Client: Which surface of the DUF3088 domain-containing protein from Burkholderia pseudomallei does this minibinder cover?

Target: MSRDLLLLLEPGFTDPRHPGERFVCPGSVPIEGLLASDPSKQPRLDIRRLPFARPREAAIAALDADHQGLPVLILGDDAPPPDDALALGQTRFVTDSRRILELLAERHGFPKLH

Starting binder: NNIYKGLTPNEVLGKMTDIVNDYENAYFVYGIELSEEEIKELKIMRKVIGEVIKKYPDSKYIKQLKRLHEKASRIIDAIFQ

Predicted starting complex, target first:
């Protein structure tokens, strides 16, 4: 049985189009905040931070070359997927940042959105 | 030629979320001007998302679709304010 896999764009990433600057991903930053709110829950899933540059090998391996966007929650098979998860073949995943926050609370016991 | 023609809710969310997020990131993080071609693509995607919302109003994906449509709309509105 596989655990959930959460792929995030690493905080402070660089972009060659803007040398000398560091950035955060607006979709990934709230998720980082939730993870930090209860670090004791982080081991319940596989959390990986990826660089800005393509190819993003972890995203390609989990989905395919056409689905490298971050953040993404790739649902493991140790719990039923939510009904509104996307599908690529047998793989279920969620791209919507707010939905990911809700699922982290529901599936792993992180704090709920107020 | 519209590569987004005939997409389902699943396909819209799977294919367009990354692209819309990249444009959101460029606008909110960088404060950059999008090219005319990028603005045209974003307008096409907003239109396609809107059409899918109308065609599948009871879709299990409807909340995610509406959020994506709202995001695309906010970027376009901000460009033309």
């Amino acid at each position: 049985m596989s655990r959930d896999l959460l792929l995030l764009l690493e905080p402070g990433f660089t972009d060659p189009r803007h040398p000398g600057e560091r950035f955060v991903c607006p979709g990934s930053v709230p998720i980082e905040g939730l993870l930090a709110s209860d670090p004791s829950k982080q081991p319940r899933l596989d959390i990986r931070r990826l660089p800005f540059a393509r190819p993003r090998e972890a995203a390609i391996a989990a989905l395919d070359a056409d689905h490298q966007g971050l953040p993404v929650l790739i649902l493991g098979d140790d719990a039923p997927p939510p009904d509104d998860a996307l599908a690529l073949g047998q793989t279920r995943f969620v791209t919507d940042s707010r939905r990911i926050l809700e699922l982290l609370a529901e599936r792993h016991g992180f704090p709920k959105l107020h | 030629n519209n590569i987004y023609k005939g997409l389902t809710p699943n396909e819209v969310l799977g294919k367009m979320t990354d692209i819309v997020n990249d444009y959101e990131n460029a606008y909110f993080v960088y404060g950059i001007e999008l090219s005319e071609e990028e603005i045209k693509e974003l307008k096409i995607m907003r239109k396609v998302i809107g059409e899918v919302i109308k065609k599948y109003p009871d879709s299990k994906y409807i909340k995610q679709l509406k959020r994506l449509h709202e995001k695309a709309s906010r970027i376009i509105d901000a460009i033309f304010q």

Consultant: It covers the target's strand around Leu86, the acidic loops nearby, and a loop patch around Phe23 and Pro26. Every structure and binding effect we discuss is computed rather than measured. Each design modifies the template, meaning the best design so far.

Client: What about Y61I and Q64N? The binder's Tyr61 lies against target residues Asp84 to Leu86, and its Gln64 hydrogen-bonds to Asp84.

Consultant: Predicted binding is much weaker, with no reliable bound arrangement. The shorter side chains may fail to reach their partners.

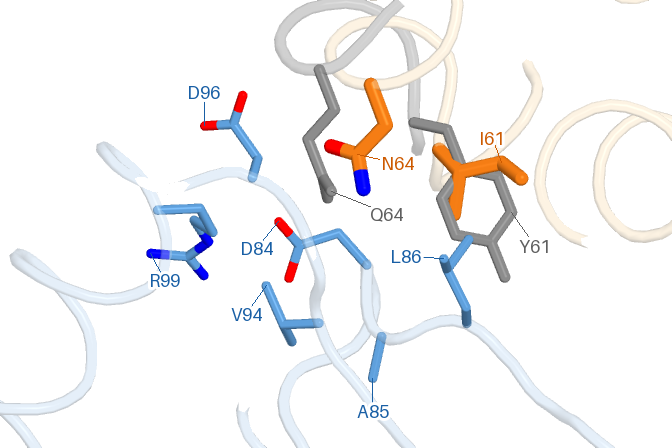
Y61I and Q64N near target Asp84 and Leu86, with old side chains gray, new ones orange and target residues blue. In every panel, a dashed line is a polar contact in that particular model; some don't hold up in repeat predictions, and the text doesn't count them.

Client: And G14W with Y61W? Binder Gly14 grazes target His67 and Leu86, while binder Tyr61 hydrogen-bonds to the target's Ala85 backbone.

Consultant: That brings a large predicted loss, and the binder's placement becomes uncertain. Two tryptophans may overcrowd the space around target Leu86.

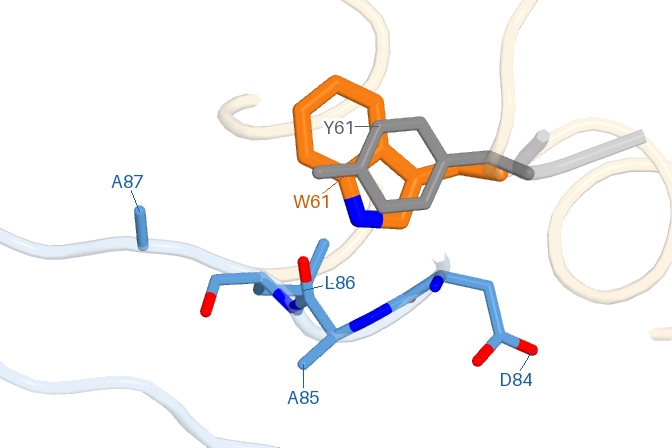
Y61W beside target Ala85 and Leu86.

Client: How do N10Q and N25S fare? Binder Asn10 touches target Leu86 and bonds to the Ala87 backbone; binder Asn25 rests on target Pro26.

Consultant: Predicted binding is weaker. Glutamine keeps both contacts, but serine hardly reaches Pro26, so lost packing may be responsible.

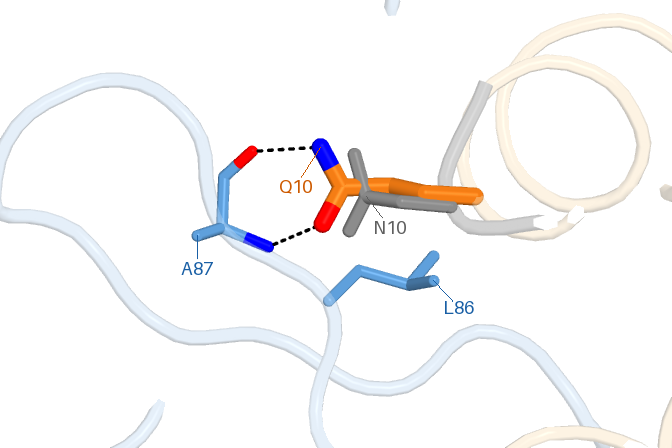
N10Q beside target Leu86 and Ala87.

Client: What of D18Q and I32S? The aspartate sits against target Gly69, and the isoleucine brushes target His18.

Consultant: They give a predicted gain, and this design becomes the template. Glutamine adds a hydrogen bond to Gly69's backbone, plausibly helped by its longer reach and donor amide. Serine still only brushes His18.

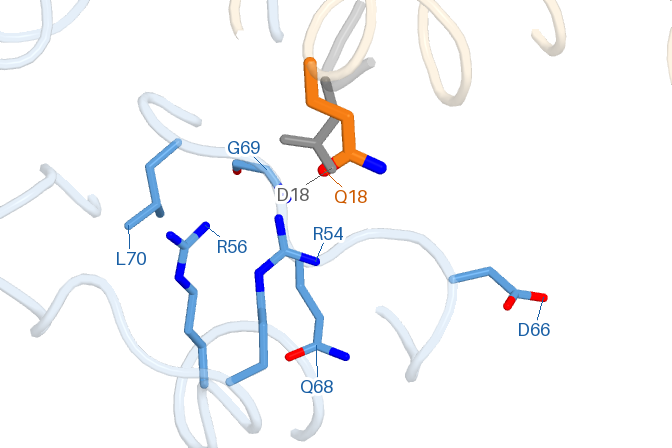
D18Q near target Arg54, Gln68 and Gly69.

Client: And N10E with L13A? Both original residues, on the binder's first helix, touch target Leu86, and the asparagine bonds to Ala87.

Consultant: Predicted binding is far weaker, without a dependable pose. Alanine offers less hydrophobic surface, and glutamate's side chain cannot donate a hydrogen bond; either could matter.

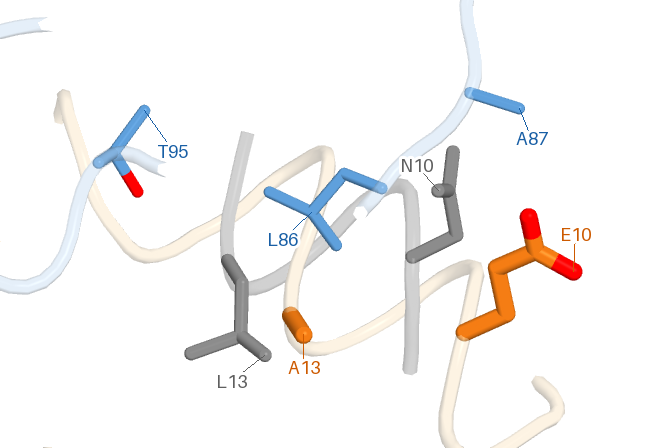
N10E and L13A near target Leu86, Ala87 and Thr95.

Client: What happens with L13Y and Y30Q? Binder Leu13 meets target Leu86, while Tyr30, in a binder loop, meets target His18 and Phe23.

Consultant: The predicted loss is large, and no clear complex emerges. Tyrosine may fit poorly against Leu86, though the two effects cannot be separated.

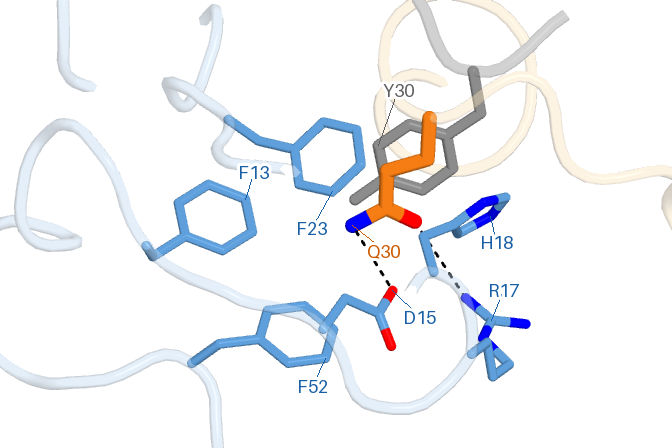
Y30Q near target His18 and Phe23.

Client: How about L13Q and Q64R? The leucine covers target Leu86, and the glutamine bonds to both the backbone and side chain of target Asp84.

Consultant: Predicted binding is much weaker, leaving the contacts uncertain. A polar group may suit Leu86 badly, or arginine may miss glutamine's bonding geometry despite the acidic surroundings.

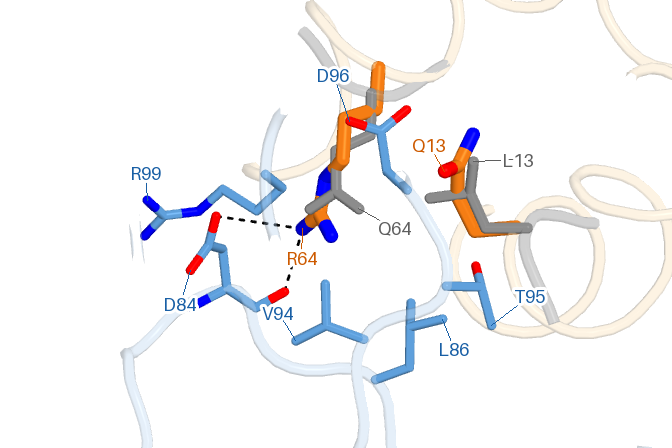
Q64R and L13Q near target Asp84, Leu86 and Asp96.

Client: And V29F with V52M? Binder Val29 leans on target Pro26; Val52, in the binder's second helix, has no lasting target contact.

Consultant: Predicted binding is stronger, so both enter the template. Phenylalanine also lies against Pro26, and methionine stays off the interface. Aromatic rings pack well on proline, which may outweigh contacts lost with target Ala85 and Arg99.

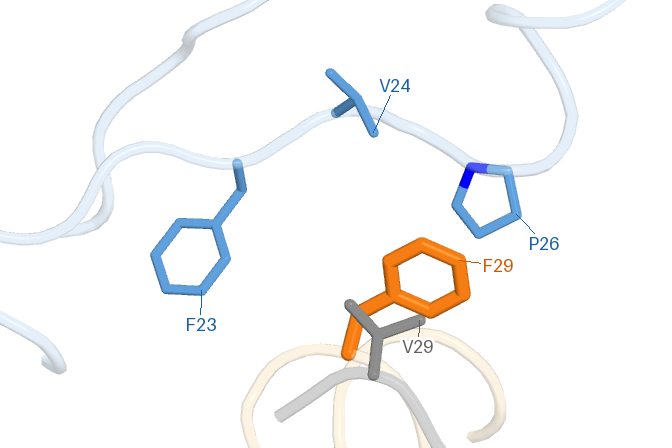
V29F near target Phe23 and Pro26.

Client: What about L13F, N25R, F29I and Y30F? The leucine touches target Leu86, the next two touch Pro26, and the tyrosine meets target Phe13, His18 and Phe23.

Consultant: Together they cause a large predicted loss, with no trustworthy placement. Reshaping both hydrophobic patches at once may be too disruptive.

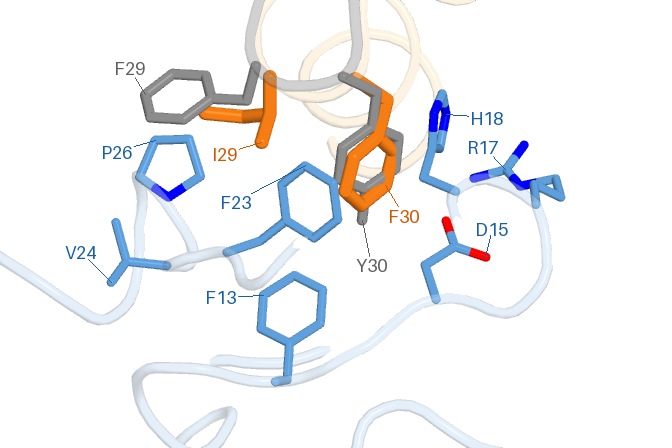
Y30F and F29I near target His18, Phe23 and Pro26.

Client: And Y30R with M45Q? The tyrosine sits among those same target rings, while the methionine is off the interface.

Consultant: Predicted binding is weaker, although arginine forms a salt bridge with target Asp15 and lies against Phe13, Phe23 and Phe52. Binder Leu13 loses its backbone bond to target Thr95, but the contacts offer no clear explanation.

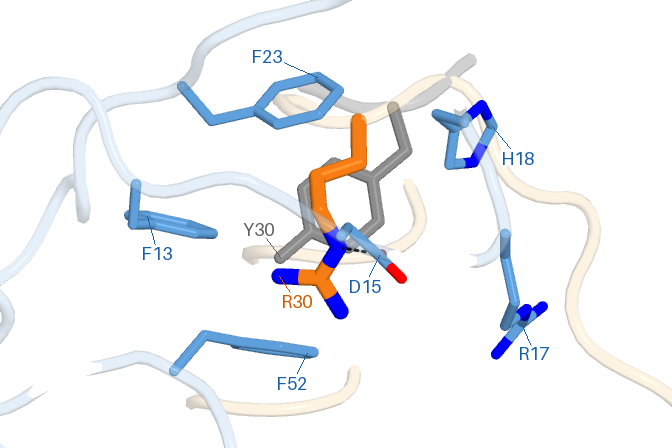
Y30R near target Asp15, Phe23 and Phe52.

Client: What do T17S and S32I do? The threonine packs against and hydrogen-bonds to target Thr95; binder Ser32 now bonds to target His18.

Consultant: The result is a predicted loss. The new serine keeps the Thr95 bond without the packing, while isoleucine touches His18 without bonding. Either sacrifice could contribute.

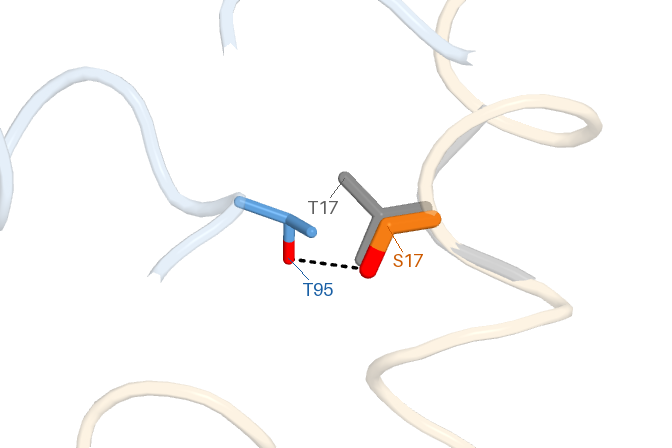
T17S beside target Thr95.

Client: How about L13Y, T17A, Y30V and Q64N? The original residues meet the target's Leu86, Thr95, Phe23 patch and Asp84, respectively.

Consultant: Predicted binding is far weaker, and the pose is unresolved. Alanine removes a bonding hydroxyl, and L13Y and Q64N each appear in earlier large predicted losses, so several causes are plausible.

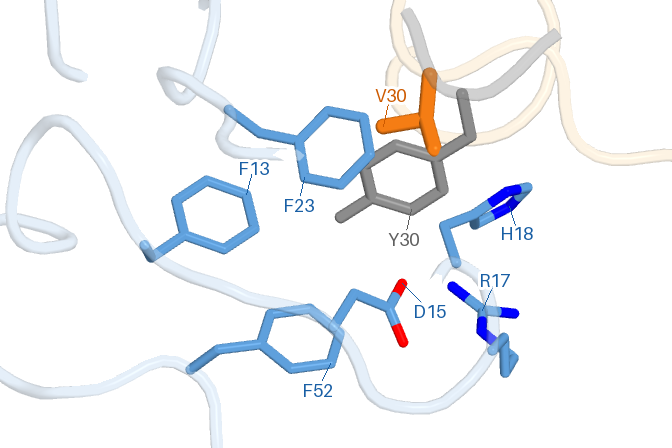
Y30V near target Phe13, His18 and Phe23.

Client: And G14V, M16A, T17S and Y30N? The glycine skims target His67, Leu86, Phe93 and Thr95, and the methionine has no steady partner. The threonine meets Thr95, and the tyrosine the Phe23 patch.

Consultant: This is a predicted gain, and all four join the template. Valine nestles against target His67, Leu86 and Phe93, probably filling a hydrophobic gap. Serine both bonds to and touches Thr95, while asparagine only grazes target His18, suggesting that the tyrosine ring is dispensable here. Neighboring contacts shift too: binder Gln18 gains a bond to target Gln68's backbone, and binder Asn10 leaves Leu86. No single substitution can take the credit.

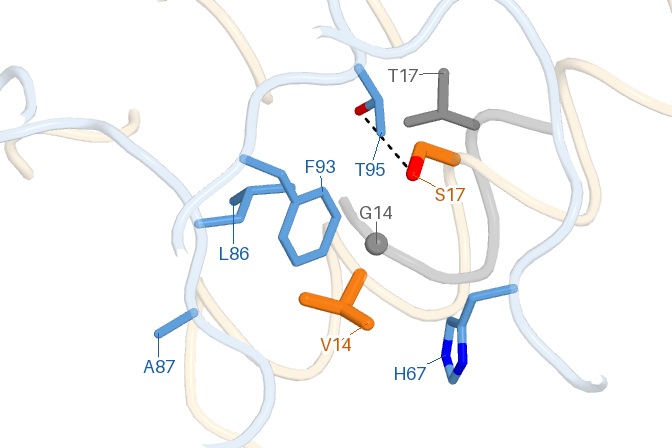
G14V and T17S near target His67, Leu86, Phe93 and Thr95.

Client: What about K60A and R67E? Binder Lys60 and Arg67 form salt bridges with target Asp83 and Asp96, respectively, though Arg67 also sits near target Arg98.

Consultant: A large predicted loss follows, with no convincing complex. Neither replacement can keep its bridge, and glutamate may be repelled by Asp96.

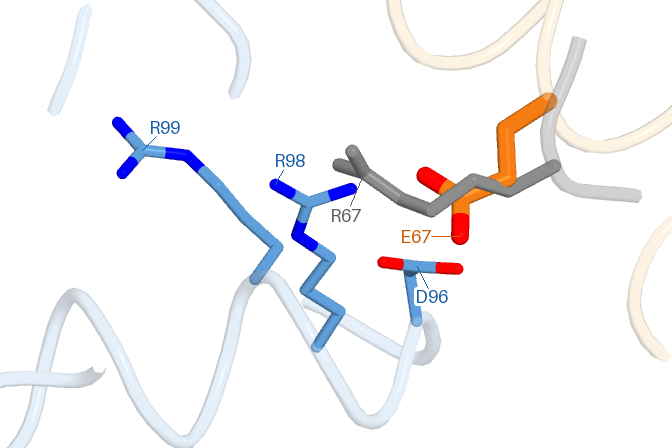
R67E near target Asp96, Arg98 and Arg99.

Client: And I3K, Q18D, F28L and K60P? Binder Ile3 and Phe28 lack steady target contacts. The glutamine bonds to the backbone of target Gln68 and Gly69, and the lysine pairs with Asp83.

Consultant: Predicted binding is weaker. Aspartate keeps the Gly69 bond and gains a salt bridge to target Arg54, but loses Gln68. Proline touches Asp83 and Asp84 without lysine's charge or hydrogen bond. The new bridge may not repay those losses.

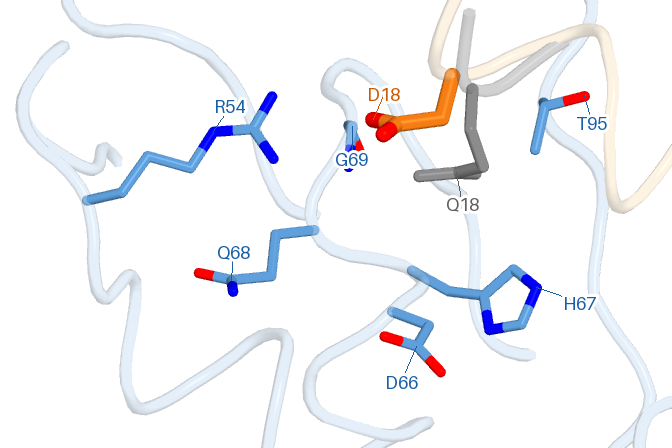
Q18D near target Arg54, Gln68 and Gly69.

Client: What of N10H and Q18R? Both original amides bond to the target's backbone, the first at Ala87 and the second at Gln68 and Gly69.

Consultant: Predicted binding is much weaker, and the binder has no reliable position. The bulkier replacements may not match the geometry of those bonds.

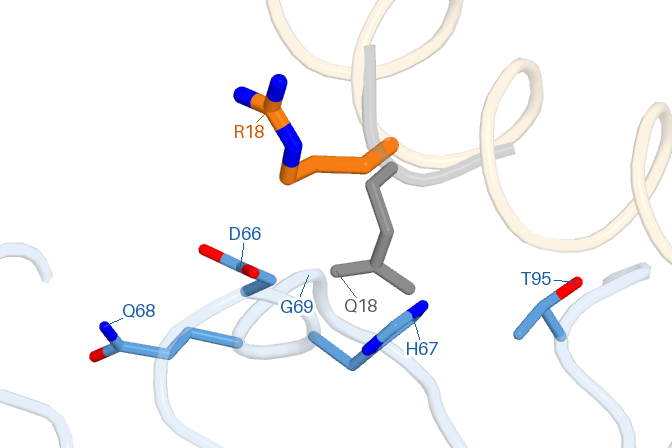
Q18R near target His67, Gln68 and Gly69.

Client: Which design is best overall?

Consultant: The current template, carrying G14V, M16A, T17S, D18Q, V29F, Y30N, I32S and V52M. Its predicted binding is far stronger than the starting binder's, and its interface is confidently modelled.

Final binder: NNIYKGLTPNEVLVKASQIVNDYENAYFFNGSELSEEEIKELKIMRKVIGEMIKKYPDSKYIKQLKRLHEKASRIIDAIFQ

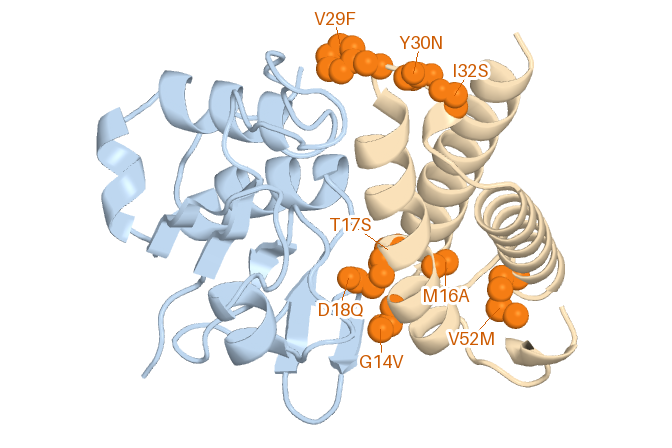
The final complex, with the target pale blue, the binder pale orange and side chains that differ from the start as orange spheres.

Client: So what does this target want from a binder?

Consultant: The predictions favor a compact hydrophobic center ringed by polar contacts, though grouped substitutions make each position's role an inference. On the binder's first helix, Leu13 and Val14 cover target Leu86. Around them, amides at binder positions 10 and 18 bond to the target's backbone, and a small hydroxyl at 17 meets target Thr95.

Along the target's acidic loops, the predictions favor positive charges at binder positions 60 and 67, tyrosine at 61 and glutamine at 64. At the other patch, they favor an aromatic ring at binder position 29, which ends up against target Phe23, while position 30 can be small and polar. Binder Asp22 and Glu33 add modelled salt bridges to target Arg54 and Arg17.

As for what to avoid, every design replacing binder Leu13, Tyr61, Gln64 or Arg67 shows a large predicted loss, and predicted binding is also weaker whenever Asn10 or Lys60 changes. A new salt bridge does not ensure a predicted gain when existing hydrogen bonds are lost along the way.